Scientist: The target is the ribonuclease P protein component from a Treponema endosymbiont of Eucomonympha sp.

Target sequence: MQRRQVYVKTGPFTCSERIGSSDAIQTLYRKGRQVRVDGAKLFSLQNGQEINRICFTLKRKYGNAVQRNKAKRLGREVYRLTRAELKRGYDLLLLVYPGNDTFHVRHEQFRLLCKKAGLFNA

Starting minibinder: NEDEADERLKDRLVNLLMESEKHGFITKKEAKRIMDAYMDADPDEARKIVRDLSKYLKEQLAKQ

This is the structural model for those sequences.
């Protein structure tokens, strides 16, 4: 059992951290850096702002509504727990595939994707 | 490596989409649909999408 780190959480995932437009998502696809691991992809592109924004997406036919809602909640939680370690000013899109959707697995997937994308602070 | 190959494949798709749109062979809506399908695809399916679009573009150019 891992020792709990002592953090003061800054709050929930906010609206300002969401990518809200189809055009911004298409730009991220066309110009962004793509990295992948088994079970997930990450796209990243500098956005010229002071904060990161993220979109959580699921592969088509990921599962039923319950499974989709769980996957999105896990993605938000994994991001919230990792974001303080990341470089600022990026638009991100996380695409997850059906599979082992436990917190531990999704957390490891996201951290490896961020490492491959060079998003961790030095 | 695999990431560089993935980047090359995506760049190829983007160029094919731009060229096909420029000639009027596909609409903006169709280009977005193809991009979304590519992003959702596993590696084998992604390669097939690029090959199919490349073939389509060549066929359309040959008809001009």
């Amino acid at each position: 059992m891992q020792r709990r780190q002592v953090y003061v959480k800054t709050g929930p995932f906010t609206c300002s951290e969401r990518i809200g437009s189809s055009d911004a998502i298409q730009t991220l696809y066309r110009k962004g850096r793509q990295v992948r691991v088994d079970g997930a992809k990450l796209f990243s592109l500098q956005n010229g702002q002071e904060i990161n924004r993220i979109c959580f997406t699921l592969k088509r036919k990921y599962g039923n509504a319950v499974q989709r809602n769980k996957a999105k909640r896990l993605g938000r939680e994994v991001y919230r727990l990792t974001r303080a370690e990341l470089k600022r000013g990026y638009d991100l899109l996380l695409l997850v595939y059906p599979g082992n959707d436990t917190f531990h697995v999704r957390h490891e997937q996201f951290r490896l994707l961020c490492k491959k994308a060079g998003l961790f602070n030095a | 490596n695999e990431d560089e190959a993935d980047e090359r494949l995506k760049d190829r798709l983007v160029n094919l989409l731009m060229e096909s749109e420029k000639h009027g062979f596909i609409t903006k809506k169709e280009a977005k649909r193809i991009m979304d399908a590519y992003m959702d695809a596993d590696p084998d399916e992604a390669r097939k999408i690029v090959r199919d679009l490349s073939k389509y573009l060549k066929e359309q150019l040959a008809k001009q």

All structures and outcomes here are computed, not measured.

The first round is D6N/K32S/A41Y/P43Y, in a binder with no reliable pose to read contacts from. Is it true that variant and start are predicted to bind about equally?

Colleague: No, the variant is predicted to bind worse. It also lacks a reliable pose, so contacts can't explain why. The start remains our working design.

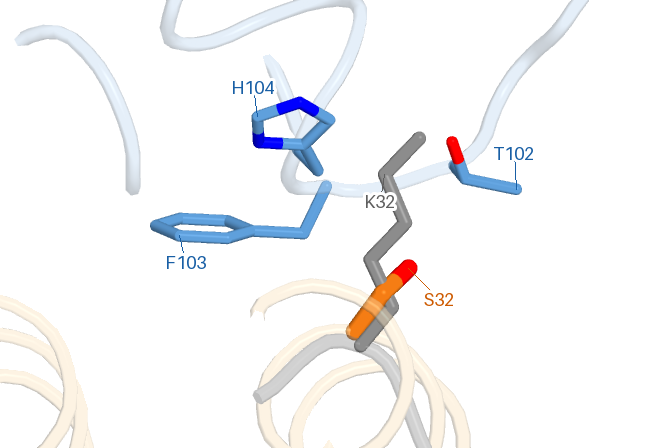
K32S near target T102, F103 and H104, with the old binder laid onto the new pose (old side chain gray, new orange, target residues blue). In every panel, a dashed line is a polar contact in that particular model; some don't hold up in repeat predictions, and the text doesn't count them.

Scientist: M39V/D40I changes two neighbours in helix 2, neither with a defined contact. Is complex formation favoured or disfavoured?

Colleague: Strongly favoured in the prediction, and this becomes the working design. V39 rests against target Y29 and F43, and I40 against target R60. The pair probably provides a hydrophobic anchor, though neither mutation can be credited alone.

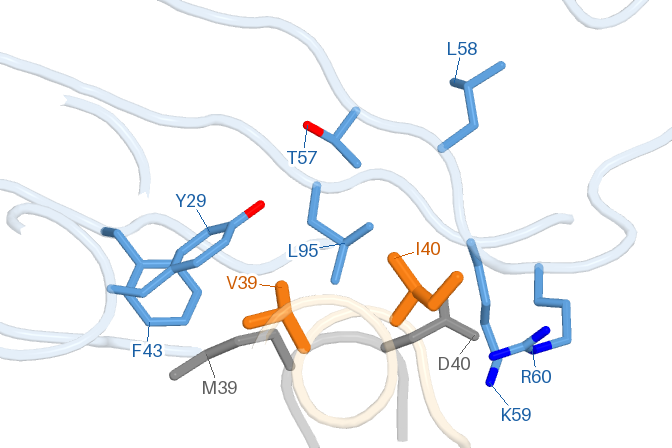
M39V/D40I with target residues including Y29, F43 and R60.

Scientist: In helix 1, K10 hydrogen-bonds to the target backbone at Y29 and G32. Does K10R bring stronger binding?

Colleague: Yes, stronger binding is predicted, so we keep it. R10 retains both bonds, adds one to the backbone of target R30, and lies against target R30 and Q34. Arginine's branched tip probably reaches more carbonyls than lysine's amine can, though contacts also shift elsewhere.

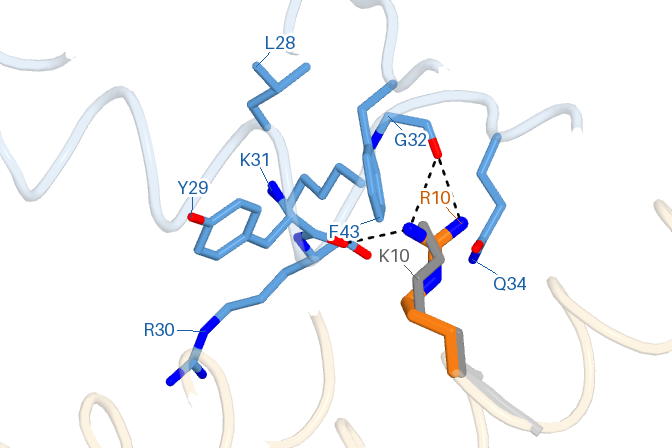
K10R with target residues including Y29, R30, G32 and Q34.

Scientist: Q60, in helix 3, has no lasting target contact. Is Q60E an upgrade or a downgrade?

Colleague: Neither; it is a sideways move for predicted binding, and isn't kept. E60 doesn't engage the target either, which probably explains it.

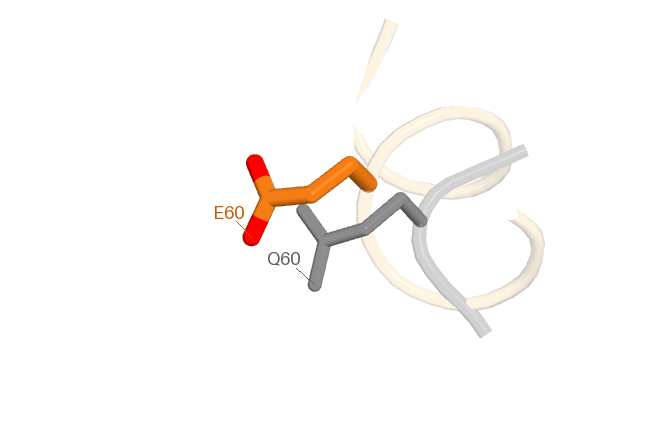
Q60E, with no target residue near enough to draw.

Scientist: A46, on the same helix, also lacks a steady partner. Does A46Q tighten or loosen the modelled complex?

Colleague: The modelled complex is about as tight as before, so A46 stays. Glutamine only grazes target K59, apparently too lightly to matter.

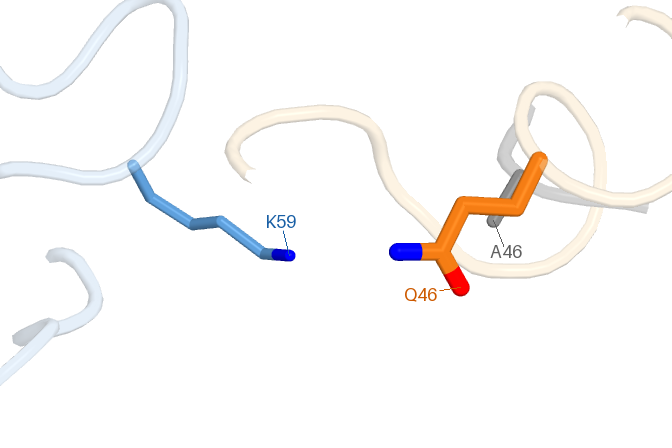
A46Q with target K59.

Scientist: Next is D3A/D6N/E7D/L17A, all in helix 1. D3 touches target V35, hydrogen-bonds to the target's R36 backbone and salt-bridges target K116. D6 pairs with target R36, E7 touches target Q34 and bonds to its backbone, and L17 brushes target R30. Does this set reduce affinity?

Colleague: Yes, predicted affinity falls sharply, and the set is dropped. The binder no longer has a dependable pose. Removing two acids that face basic target residues is a plausible cause, but the four effects can't be separated.

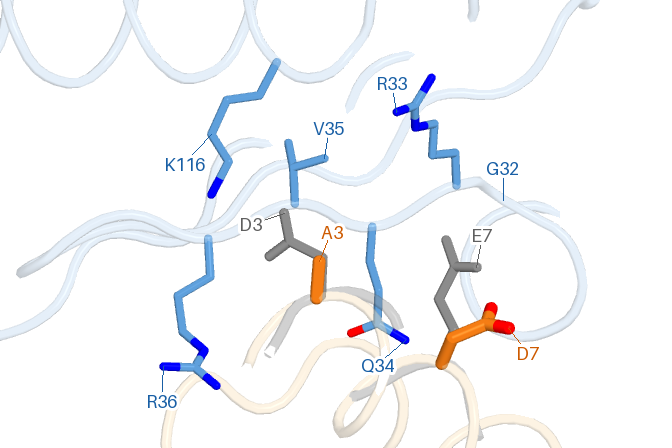
E7D and D3A laid onto the earlier design's pose, with target residues including Q34, V35, R36 and K116.

Scientist: Now E7A/L17E/D36H/Q60E. E7 and L17 have the contacts just described, Q60 has none, and D36 in helix 2 hydrogen-bonds to target Q26. True or false: this binds about as well as the working design?

Colleague: False; it is predicted to bind better, and all four mutations carry forward. E17 salt-bridges target R30, H36 hydrogen-bonds to target Y29, A7 just skims target Q34, and E60 stays unengaged. The new bonds may account for the gain, since Q60E alone makes little difference, but neither is isolated.

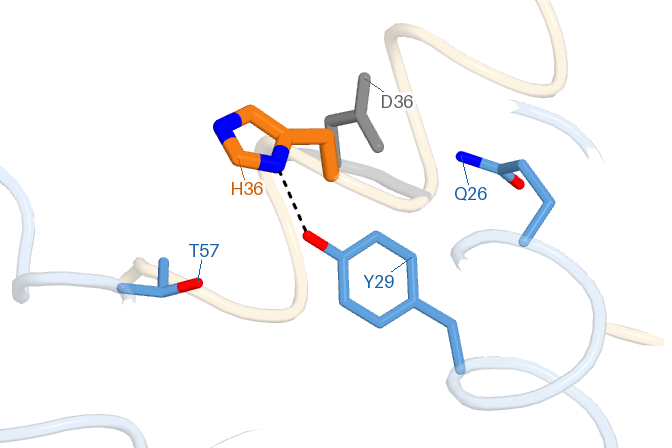
D36H with target Q26, Y29 and T57.

Scientist: V39 sits against target Y29 and F43. Does V39L favour or disfavour complex formation?

Colleague: It heavily disfavours it in the prediction, so valine stays. Leucine meets the same two rings, and more binder residues touch target Y29, yet D3 and R10 lose their bonds to the target backbone at R36 and R30, respectively. The larger side chain probably nudges the binder out of register.

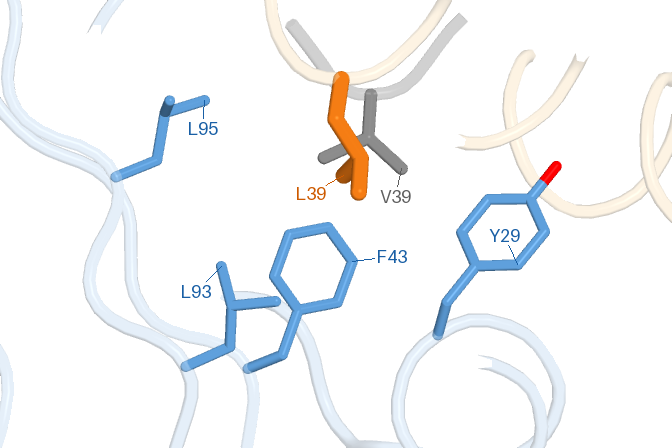
V39L with target Y29, F43, L93 and L95.

Scientist: D3 contacts target V35, R36 and K116. Does lengthening it with D3E give stronger binding?

Colleague: No, predicted binding roughly matches the working design, which keeps D3. E3 instead touches and salt-bridges target R33, while D6 loses a bridge to target K41. Finding another basic partner may offset the losses.

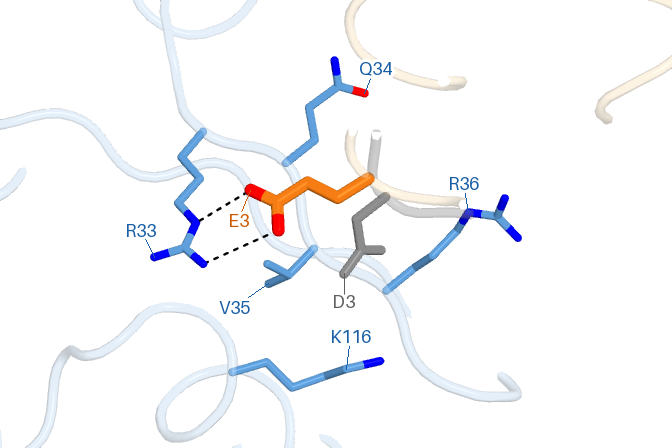
D3E with target R33, Q34, V35, R36 and K116.

Scientist: E2 in helix 1 leans on target R36 and pairs with its charge, while E45 in helix 3 salt-bridges target R60. Is E2S/E45D a step up or down?

Colleague: Neither, as predicted binding hardly moves, and we don't adopt it. S2 scarcely reaches target R36, while D45 preserves the bridge to target R60. That suggests E2's bridge is dispensable and either acid serves at binder position 45.

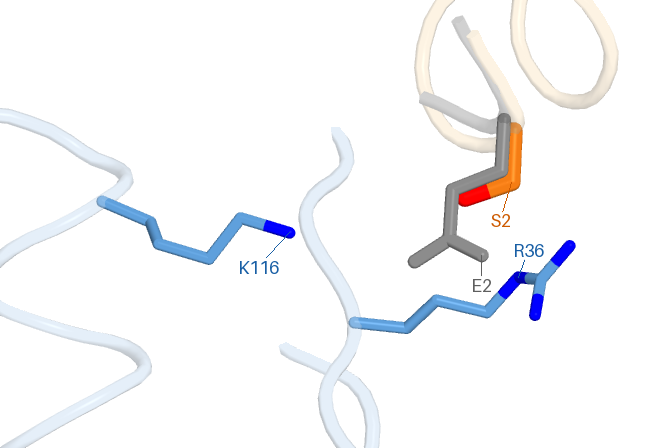
E2S with target R36 and K116.

Scientist: K32, in helix 2, hydrogen-bonds to target S22, salt-bridges target D23, and meets target Q26 through packing and a backbone hydrogen bond. E45 still pairs with target R60. Does K32H/E45Y tighten or loosen the complex?

Colleague: It loosens the modelled complex and is set aside. H32 touches the same three residues without those bonds, and Y45 only grazes target R60. Losing both salt bridges could explain it, even though others form elsewhere.

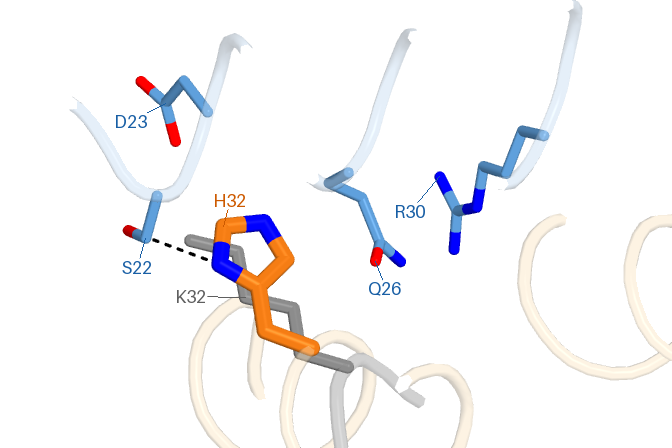
K32H with target S22, D23, Q26 and R30.

Scientist: K32L changes only that lysine, the partner of target S22, D23 and Q26. Does it reduce affinity?

Colleague: Yes, predicted affinity drops greatly, so lysine stays. Leucine nestles against target S22, Q26 and Y29, but the polar bonds disappear, as does distant D3's bond to the target backbone. Hydrophobic contact seems a poor substitute at this polar patch.

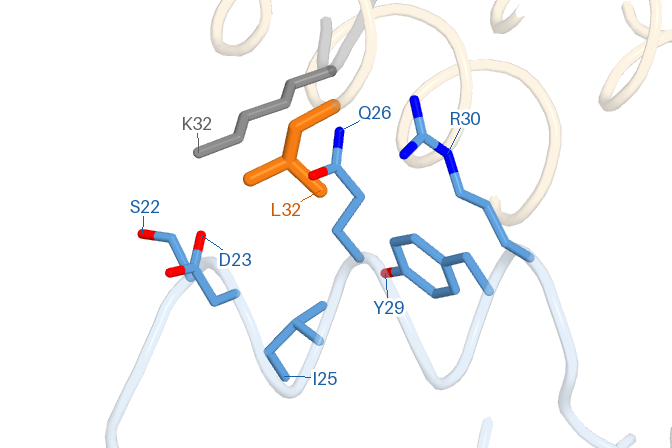
K32L with target residues including S22, D23, Q26 and Y29.

Scientist: Consider A7V/A31Q/K32E/E45R. A7 skims target Q34, the backbone of A31 in helix 2 bonds to target R30, and K32 and E45 pair with target D23 and R60. Is it true that binding stays about equal?

Colleague: No, it is predicted to be worse, and the working design stands. V7 and Q31 keep the old contacts, but E32 now sits near the target's acidic D23, and R45 against its basic R60. Like-charge repulsion is the likely cost, though neither reversal is tested alone.

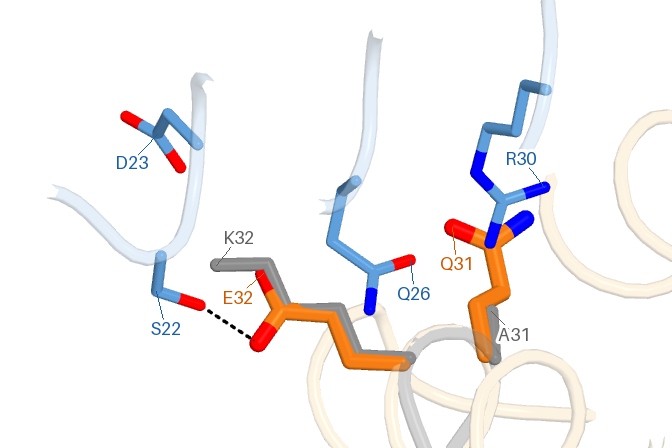
K32E and A31Q with target S22, D23, Q26 and R30.

Scientist: D3 holds target V35, R36 and K116. I40 lies against target K59 and R60, with a backbone-to-backbone bond to the latter. Is complex formation favoured by D3N/I40V?

Colleague: It is predicted to be disfavoured, so neither mutation is kept. N3 retains only a faint touch on target R36. V40 keeps the backbone bond and the contact with target K59, but stops packing against target R60. The lost charge, the smaller side chain or both could be responsible.

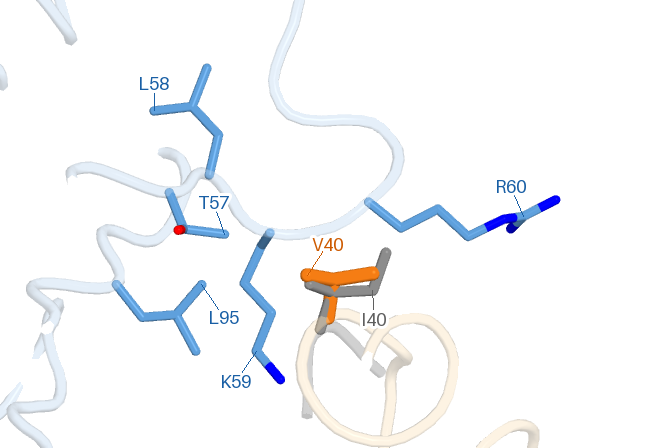
I40V with target T57, L58, K59, R60 and L95.

Scientist: What about E2R/D11S/K32R/V39I? E2 pairs with target R36, D11 in helix 1 has no steady partner, K32 bonds to target S22, D23 and Q26, and V39 meets target Y29 and F43. Upgrade or downgrade?

Colleague: A large downgrade in predicted binding, so it is discarded. R2 puts a positive charge beside target R36, and S11 remains unengaged. R32 keeps the salt bridge but loses the hydrogen bonds. I39 touches both rings, yet D3's contacts rearrange. Extra bulk may hurt as it seems to with V39L, but no mutation can be singled out.

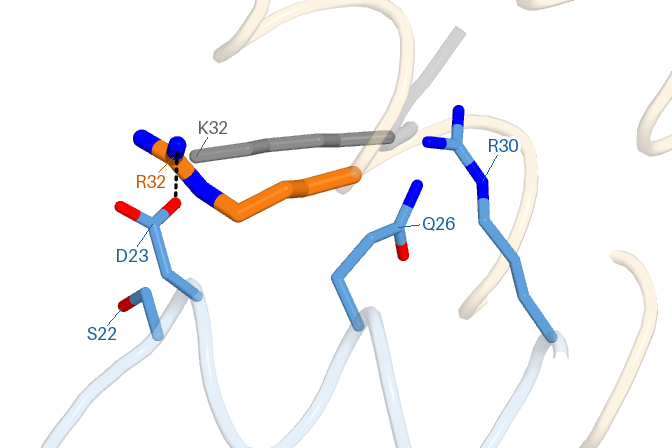
K32R with target S22, D23, Q26 and R30.

Scientist: E2 both touches and salt-bridges target R36. Does E2F tighten or loosen the complex?

Colleague: Neither; modelled binding is about the same, and E2 stays. F2 lies against target R36 without a salt bridge, while binder K28 gains one with target D23. Again, E2's charge appears optional.

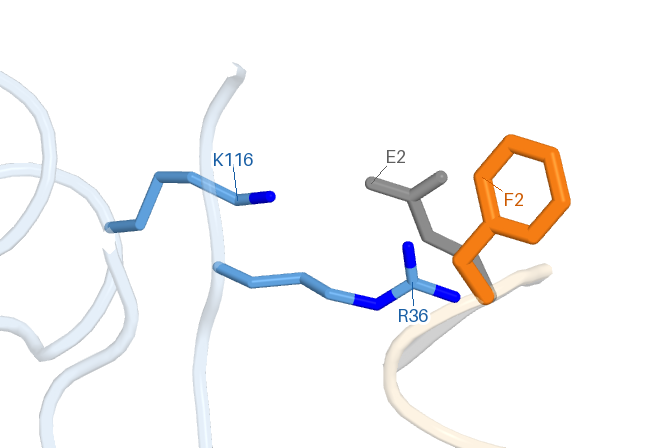
E2F with target R36 and K116.

Scientist: Which design comes out best overall?

Colleague: The one carrying E7A/K10R/L17E/D36H/M39V/D40I/Q60E. It has a confidently modelled interface and is predicted to bind far better than the start.

Final sequence: NEDEADARLRDRLVNLEMESEKHGFITKKEAKRIMHAYVIADPDEARKIVRDLSKYLKEELAKQ

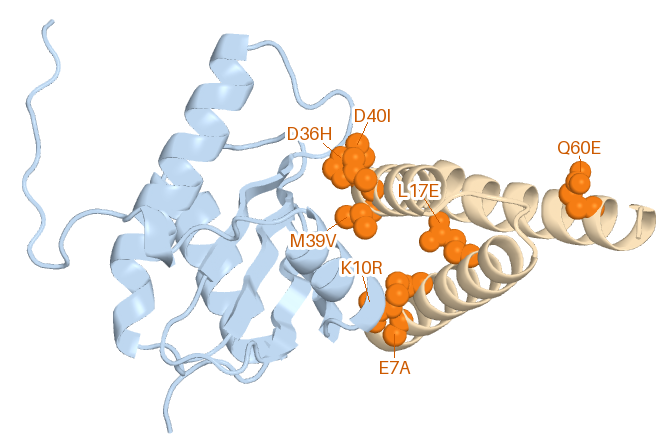
The whole final complex, with the target pale blue, the binder pale orange and side chains that differ from the start as orange spheres.

Scientist: So what does this target want from a binder?

Colleague: The predictions favour a closely fitted hydrophobic anchor: V39 on target Y29 and F43, with I40 along target K59 and R60. They also favour R10 bonding to the target backbone, and K32 at the polar patch of target S22, D23 and Q26.

Around these, the favoured design sets acids against target bases: D3 with K116, D6 with R36 and K41, E17 with R30, and E45 with R60. Binder H36 adds a bond to target Y29. Support for these comes mostly from combined mutations, so it is less certain.

Binder positions 2, 46 and 60 tolerate some change. The predictions argue against enlarging V39, replacing K32, stripping the acids from binder positions 3 and 6, or placing like charges face to face.